Designing a nanobody against bacterial ribosomal protein bS20

A lone tyrosine stands out among the arginines of this mostly helical site on bS20, a protein of the bacterial small ribosomal subunit. Nobody has measured binding here, so every structure and outcome below is a computed prediction.

The target sequence is MANTKSAEKRMRQSERRRMMNRQARSQMRTEIKKFRSLVEEKKFDQARSMLPGVYGIIDRTVKKGVIHQNTAARYKSRLTLHLNQSAS

The starting nanobody (VHH) is QVQLVESGGGLVQPGGSLRLSCAASGFTFSDDWMGWFRQDPGKEREFVAALNTGTGTTAYADSVKGRFTISRDNAKNTLYLQMNNPKPEDTAVYYCARDDLVLDPDDPDDFFYWGQGTQVTVSS

Numbering runs sequentially along each chain, without an antibody scheme. The tyrosine is the target's Y75, and the binder's CDR3 meets it with L101 and L103. Around them, the binder's D99, D100, D104, D107 and D110 form salt bridges with the target's R25, R29 and R36. Each mutant is built on and compared with the template, meaning the best design so far, and its replacements are kept only if it does better.

The first mutant is D110R, and the prediction flags a possible large loss of affinity. In the template, D110 of CDR3 pairs with the target's R25 and R29. The mutant cannot be placed reliably, so its contacts are unknown, but a positive side chain facing those arginines probably turns attraction into repulsion.

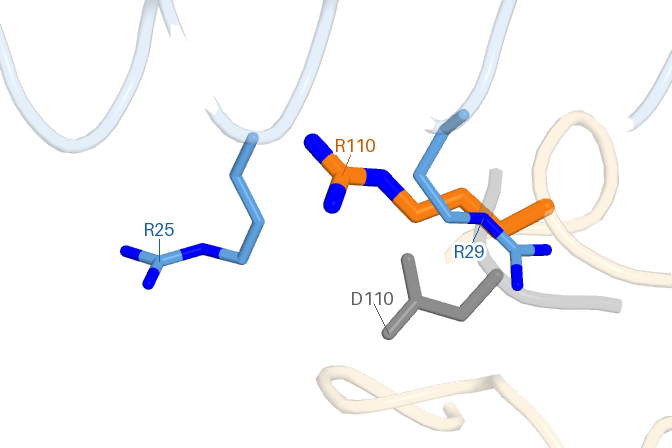
D110R beside the target's R25 and R29, with the old side chain gray, the new one orange and target residues blue. In every panel, a dashed line is a polar contact in that particular model; only those that persist from model to model count as bonds in the text.

With L101V, V102F, D107W and F112Y together, all in CDR3, predicted association deteriorates sharply. L101 normally rests against the target's R36, Y75, R78 and L79, V102 grazes Y75, D107 pairs with R29, and F112 lies along K33, R36 and E40. No dependable binding pose emerges, and the blame cannot be assigned to any one replacement.

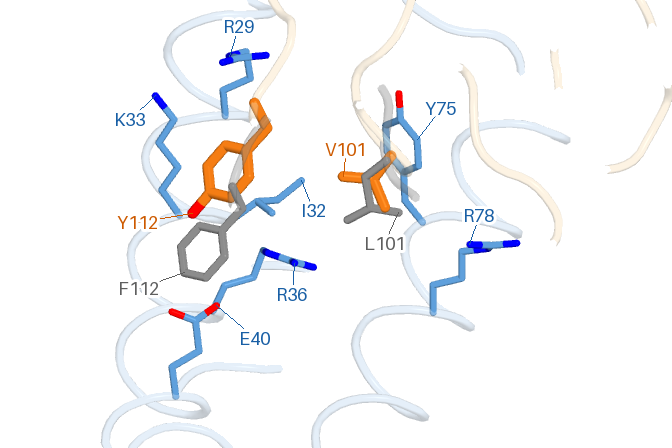
L101V and F112Y with target residues including K33, R36, Y75 and R78.

What happens to predicted binding with D107Y alone is that it goes down. The aspartate's salt bridge to the target's R29 gives way to a tyrosine leaning on R22 and R25. Aromatic rings can pair well with arginine, but here that apparently does not repay the lost charge. The template stays.

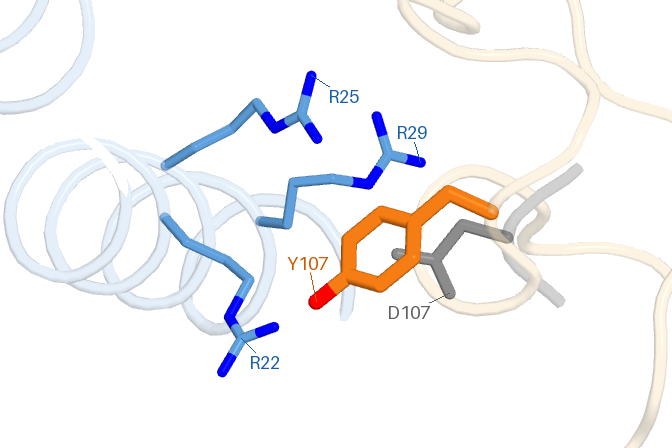
D107Y with the target's R22, R25 and R29.

F112L raises a flag for a possible large drop in computed affinity. The phenylalanine, near the end of CDR3, spans the target's K33, R36 and E40, whereas leucine reaches only R36. A flat ring seems better suited to lying across these long helical side chains.

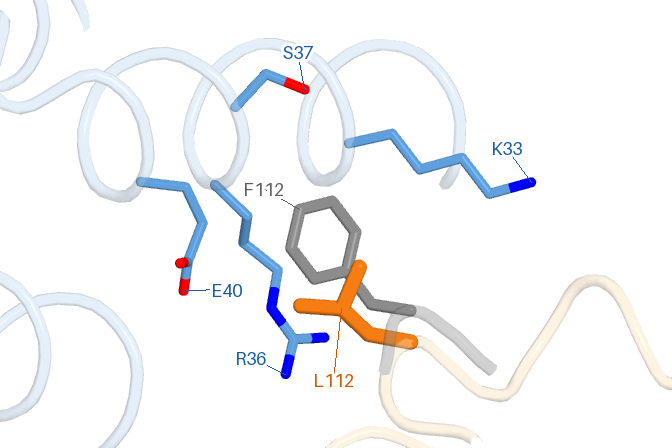
F112L with the target's K33, R36, S37 and E40.

With F112S, modelled association also seems to deteriorate, though less severely. Serine gives up the ring's packing but hydrogen-bonds to the target's R36, which may explain why it fares better than the larger leucine. Side-chain size alone does not account for this position, and F112 stays.

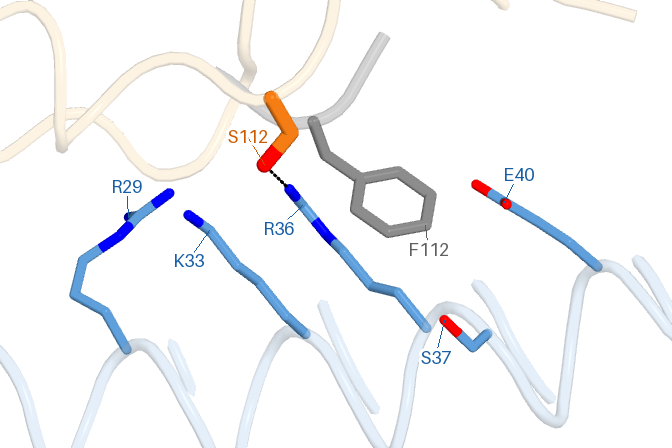
F112S with the target's R29, K33, R36, S37 and E40.

Combine L101Y, L103E, F112W and Y113N, and predicted binding goes down a long way. These CDR3 replacements put larger rings at 101 and 112, add a charge where L103 meets the target's R25, I67 and Y75, and shrink Y113, which only brushes R36, E40 and H82. Crowding or lost hydrophobic contact could be responsible, but there is no trustworthy complex to check.

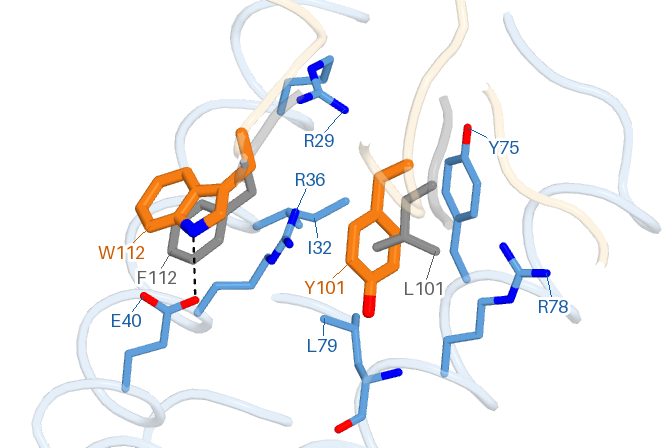
L101Y and F112W with target residues including R36, E40, Y75 and L79.

For D100Y, V102I, D104N and Y113L, the computed flag is a possible steep loss of affinity. The set removes the charges that pair D100 with the target's R36 and D104 with R25, and alters the light contacts at 102 and 113. The binder's position becomes uncertain, and the result speaks only for the combination.

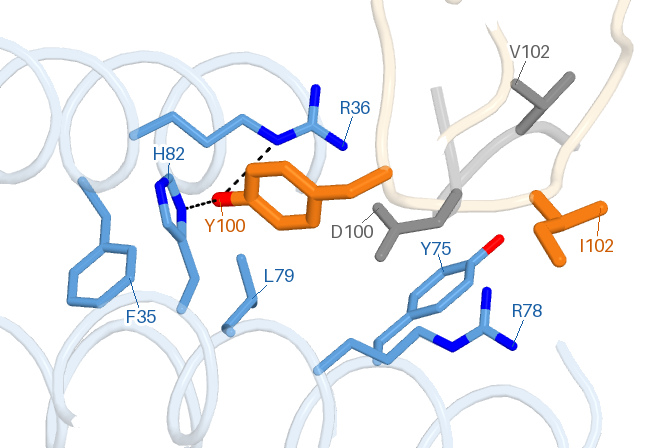
D100Y and V102I with target residues including R36, Y75, R78 and H82.

With D32E, D100N, L103W and Y113L, predicted association seems much poorer. The binder's D32, in CDR1, has no stable contact to lose at this stage. Asparagine at 100 cannot keep the salt bridge to the target's R36, and tryptophan needs far more room than leucine beside I67 and Y75. With no settled pose, these remain untested suspicions.

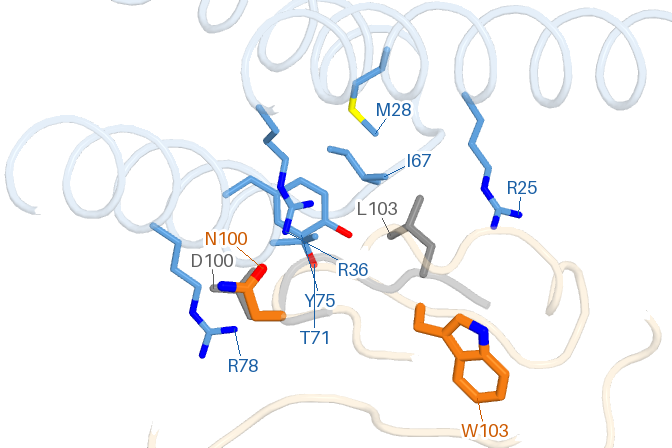
L103W and D100N laid onto the template's pose, with target residues including R25, R36, I67 and Y75.

Under D99W, expected binding falls heavily. D99 of CDR3 forms a salt bridge with the target's R36, and this single replacement leaves no convincing complex. Either the lost charge or the bulk of tryptophan could be the cause. The starting design is still the template.

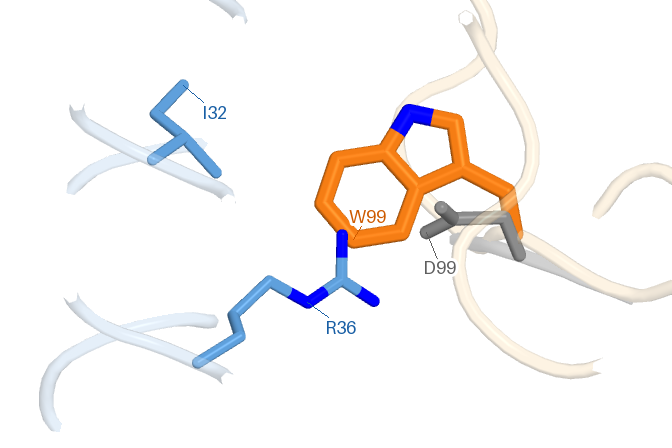
D99W laid onto the template's pose, with the target's I32 and R36.

L101M is flagged for a possible gain in predicted affinity. Methionine touches the same target residues as leucine, R36, Y75, R78 and L79, and keeps the backbone hydrogen bond to Y75. The contacts therefore do not explain the gain, although a flexible, unbranched chain may fit the space more comfortably. This mutant becomes the template.

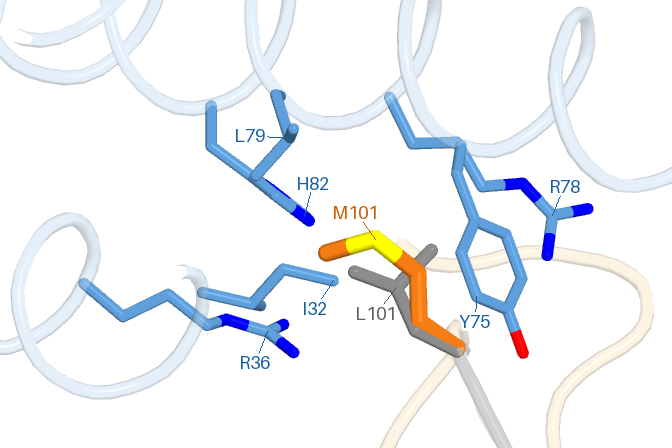
L101M with the target's I32, R36, Y75, R78, L79 and H82.

With D109S, modelled association seems to hold. This CDR3 residue bonds to the target's K33 through its backbone, which serine preserves while adding a hydrogen bond to R29. The charge at 109 appears dispensable, but with no clear gain the template keeps D109.

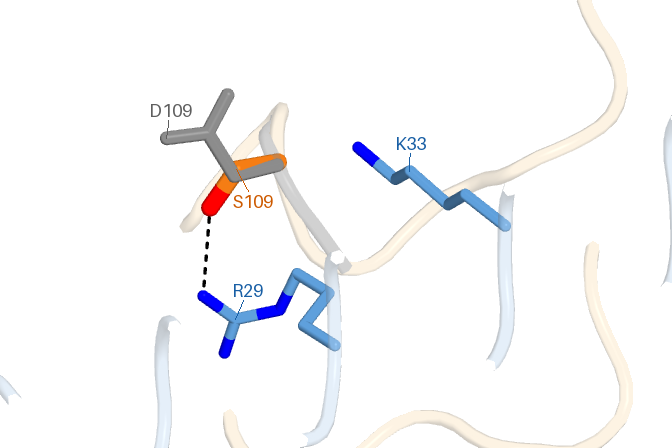
D109S with the target's R29 and K33.

As for L103R, predicted binding goes far down. Leucine's packing against the target's R25, I67 and Y75 is exchanged for a positive charge close to R25. The binder also loses the salt bridges from D104 to R25 and from D107 to R29, and the hydrogen bond from D100 to H82. Repulsion at one spot plausibly unsettles much of the loop.

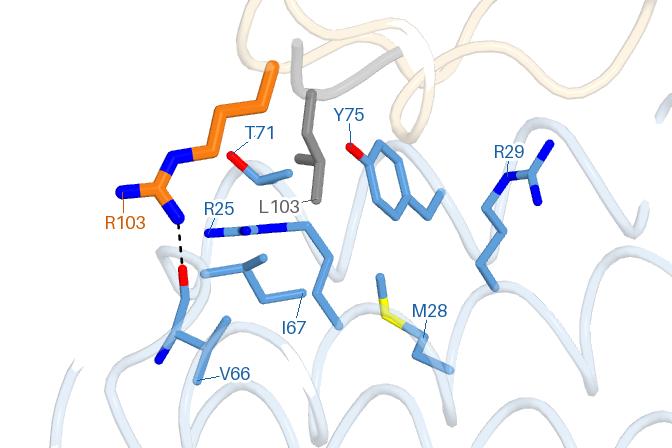
L103R with target residues including R25, R29, I67 and Y75.

The flag on D100Y, now by itself, is a possible gain in computed affinity. In the current template, D100 forms salt bridges with the target's R36 and R78. Tyrosine gives these up and lies against R36, R78 and H82, keeping the hydrogen bond to H82 and the backbone bond to R78. A ring among these residues seems to be worth more than a charge.

Elsewhere, the binder's F27 settles against the target's H82 and Q85, and D110 gains a salt bridge to R25. The binder's T28 loses its hydrogen bond to Q85, while M101 and D110 lose packing with R36 and R29 respectively. Y100 joins M101 in the template, even though it appeared in an earlier set that fared badly.

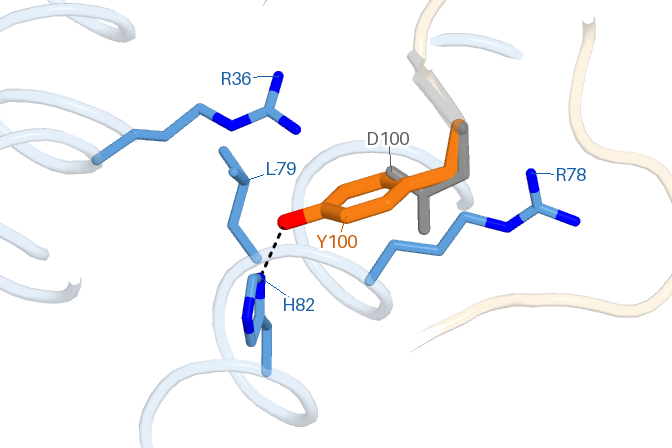
D100Y with the target's R36, R78, L79 and H82.

With F29Y, D99N, D110T and F112Y, predicted association deteriorates badly, and no reliable pose is found. The binder's F29, in CDR1, had rested on the target's R78 and L81, and F112 on K33 and R36. Neutralizing both D99 and D110 removes their salt bridges to R36, R25 and R29, a plausible cause that this mutant does not isolate.

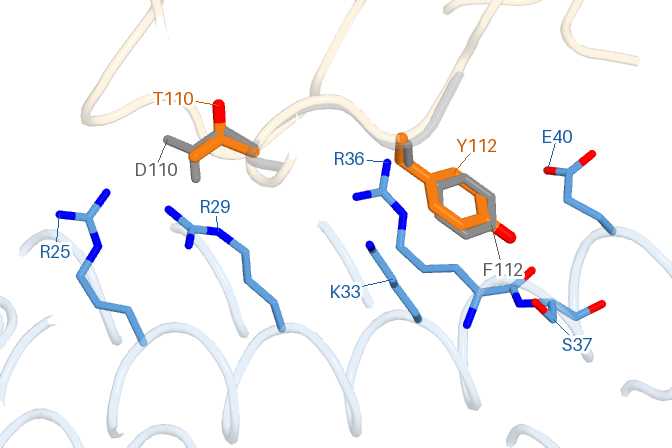
F112Y and D110T laid onto the template's pose, with target residues including R25, R29, K33 and R36.

What happens with Y100F, L103Y, D109E and F112Y is that predicted binding goes up. F100 drops the hydrogen bond to the target's H82 but adds L79 to the ring's contacts, as suits a less polar side chain. Y103 keeps R25 and I67 while trading Y75 for T71. E109 hydrogen-bonds to S26, where aspartate only skimmed R29 and K33. Y112 leaves K33, stays on R36 and hydrogen-bonds to the backbone of S37.

In the binder's CDR1, T28 now engages the target's H82 and Q85, F27 leaves them, and D32 pairs with R78. D110 loses its bridge to R25. No single replacement can take the credit, and all four enter the template.

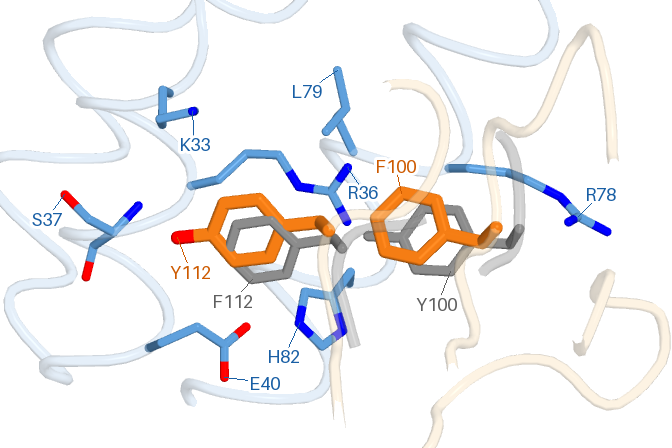
Y100F and F112Y with target residues including R36, S37, R78, L79 and H82.

T28V, F100E, D104Q and Y113E together flag a possible major loss of predicted affinity. In this template, the binder's T28 hydrogen-bonds to the target's H82, D104 pairs with R22 and R25, and Y113 hydrogen-bonds to E40 and H82. The set removes the groups making those bonds, along with the ring at 100, and could bring a negative charge near E40. The pose is too uncertain to show which matters most.

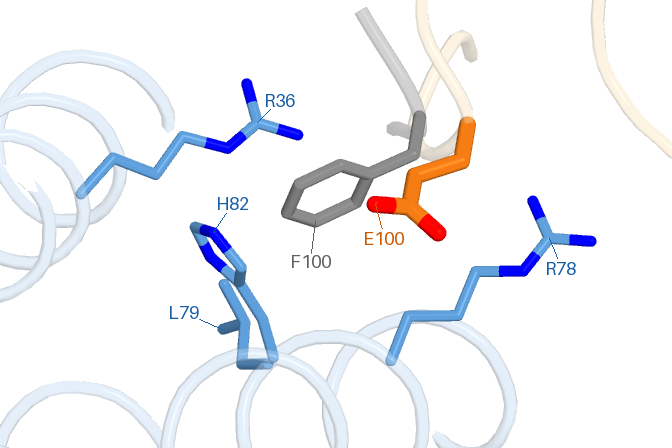
F100E with the target's R36, R78, L79 and H82.

With F100D, M101L, Y103L and Y112F, modelled association seems to deteriorate greatly. This is the starting sequence again, except for E109. D100 regains its salt bridge to the target's R36 but loses the ring's contacts with L79 and H82. L101 lacks the backbone bond that M101 now makes to R29, L103 moves from T71 back to Y75, and F112 cannot bond to S37. The newer contacts of the binder's T28 and D32 disappear too. Evidently E109 alone cannot sustain the improvement.

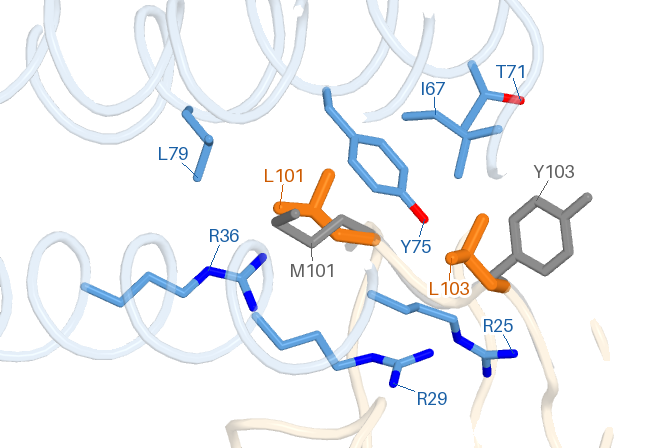
M101L and Y103L with target residues including R25, I67, T71, Y75 and L79.

Make the replacement M101I, and predicted binding goes down. Isoleucine still touches the target's I32, Y75 and L79, but the backbone hydrogen bonds to R29 and Y75 are gone. The binder's Y103 leaves T71 for bonds to V66 and Y75, and Y112 picks up K33, while D104 loses R22 and E109 loses S26. Branching next to the backbone may shift the loop, so M101 stays.

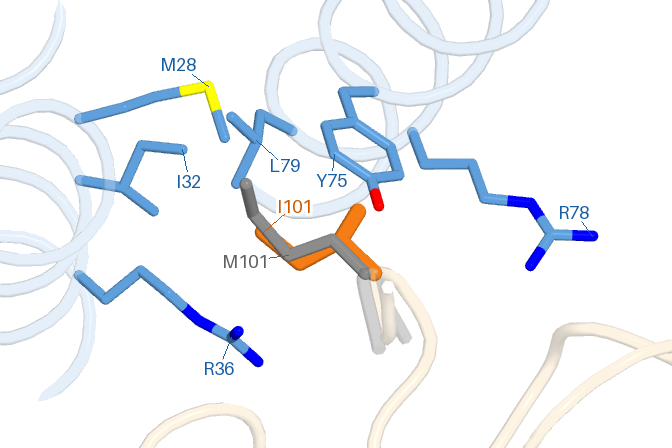
M101I with target residues including I32, Y75 and L79.

The best design overall carries D100F, L101M, L103Y, D109E and F112Y relative to the start. It is predicted to bind far better, and its interface is modelled with confidence.

Its sequence is QVQLVESGGGLVQPGGSLRLSCAASGFTFSDDWMGWFRQDPGKEREFVAALNTGTGTTAYADSVKGRFTISRDNAKNTLYLQMNNPKPEDTAVYYCARDFMVYDPDDPEDFYYWGQGTQVTVSS

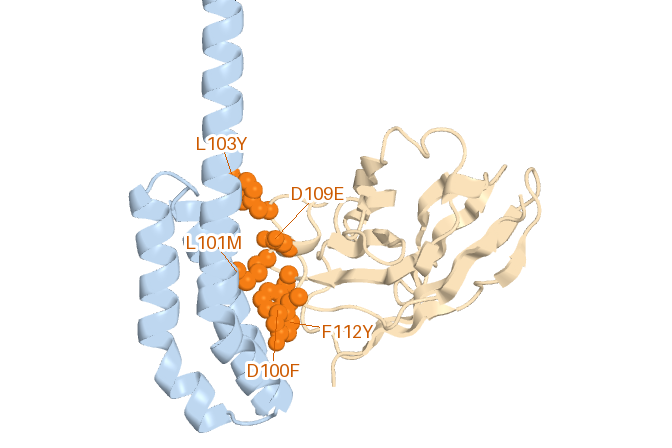
The whole final complex, with the target pale blue, the binder pale orange and side chains that differ from the start as orange spheres.

For this target, the predictions favor a CDR3 with a hydrophobic and aromatic center surrounded by acidic residues. Binder position 100 prefers a ring, phenylalanine or tyrosine, among the target's R36, R78 and H82. At 101, against I32, Y75 and L79, methionine does better than leucine or isoleucine. Position 103 takes leucine or tyrosine beside R25 and I67, and 112 favors phenylalanine or tyrosine over R36, though the evidence for both of these tyrosines comes from combined replacements. Position 109 is more forgiving.

The predictions also favor keeping the binder's D99, D107 and D110 facing the target's arginines. D104 and D106 add salt bridges in the final model, as do D31 and D32 of CDR1, although none is tested alone. The things to avoid are positive charge at 103 or 110, bulky rings in place of the aspartates at 99 or 107, and loss of the ring at 112.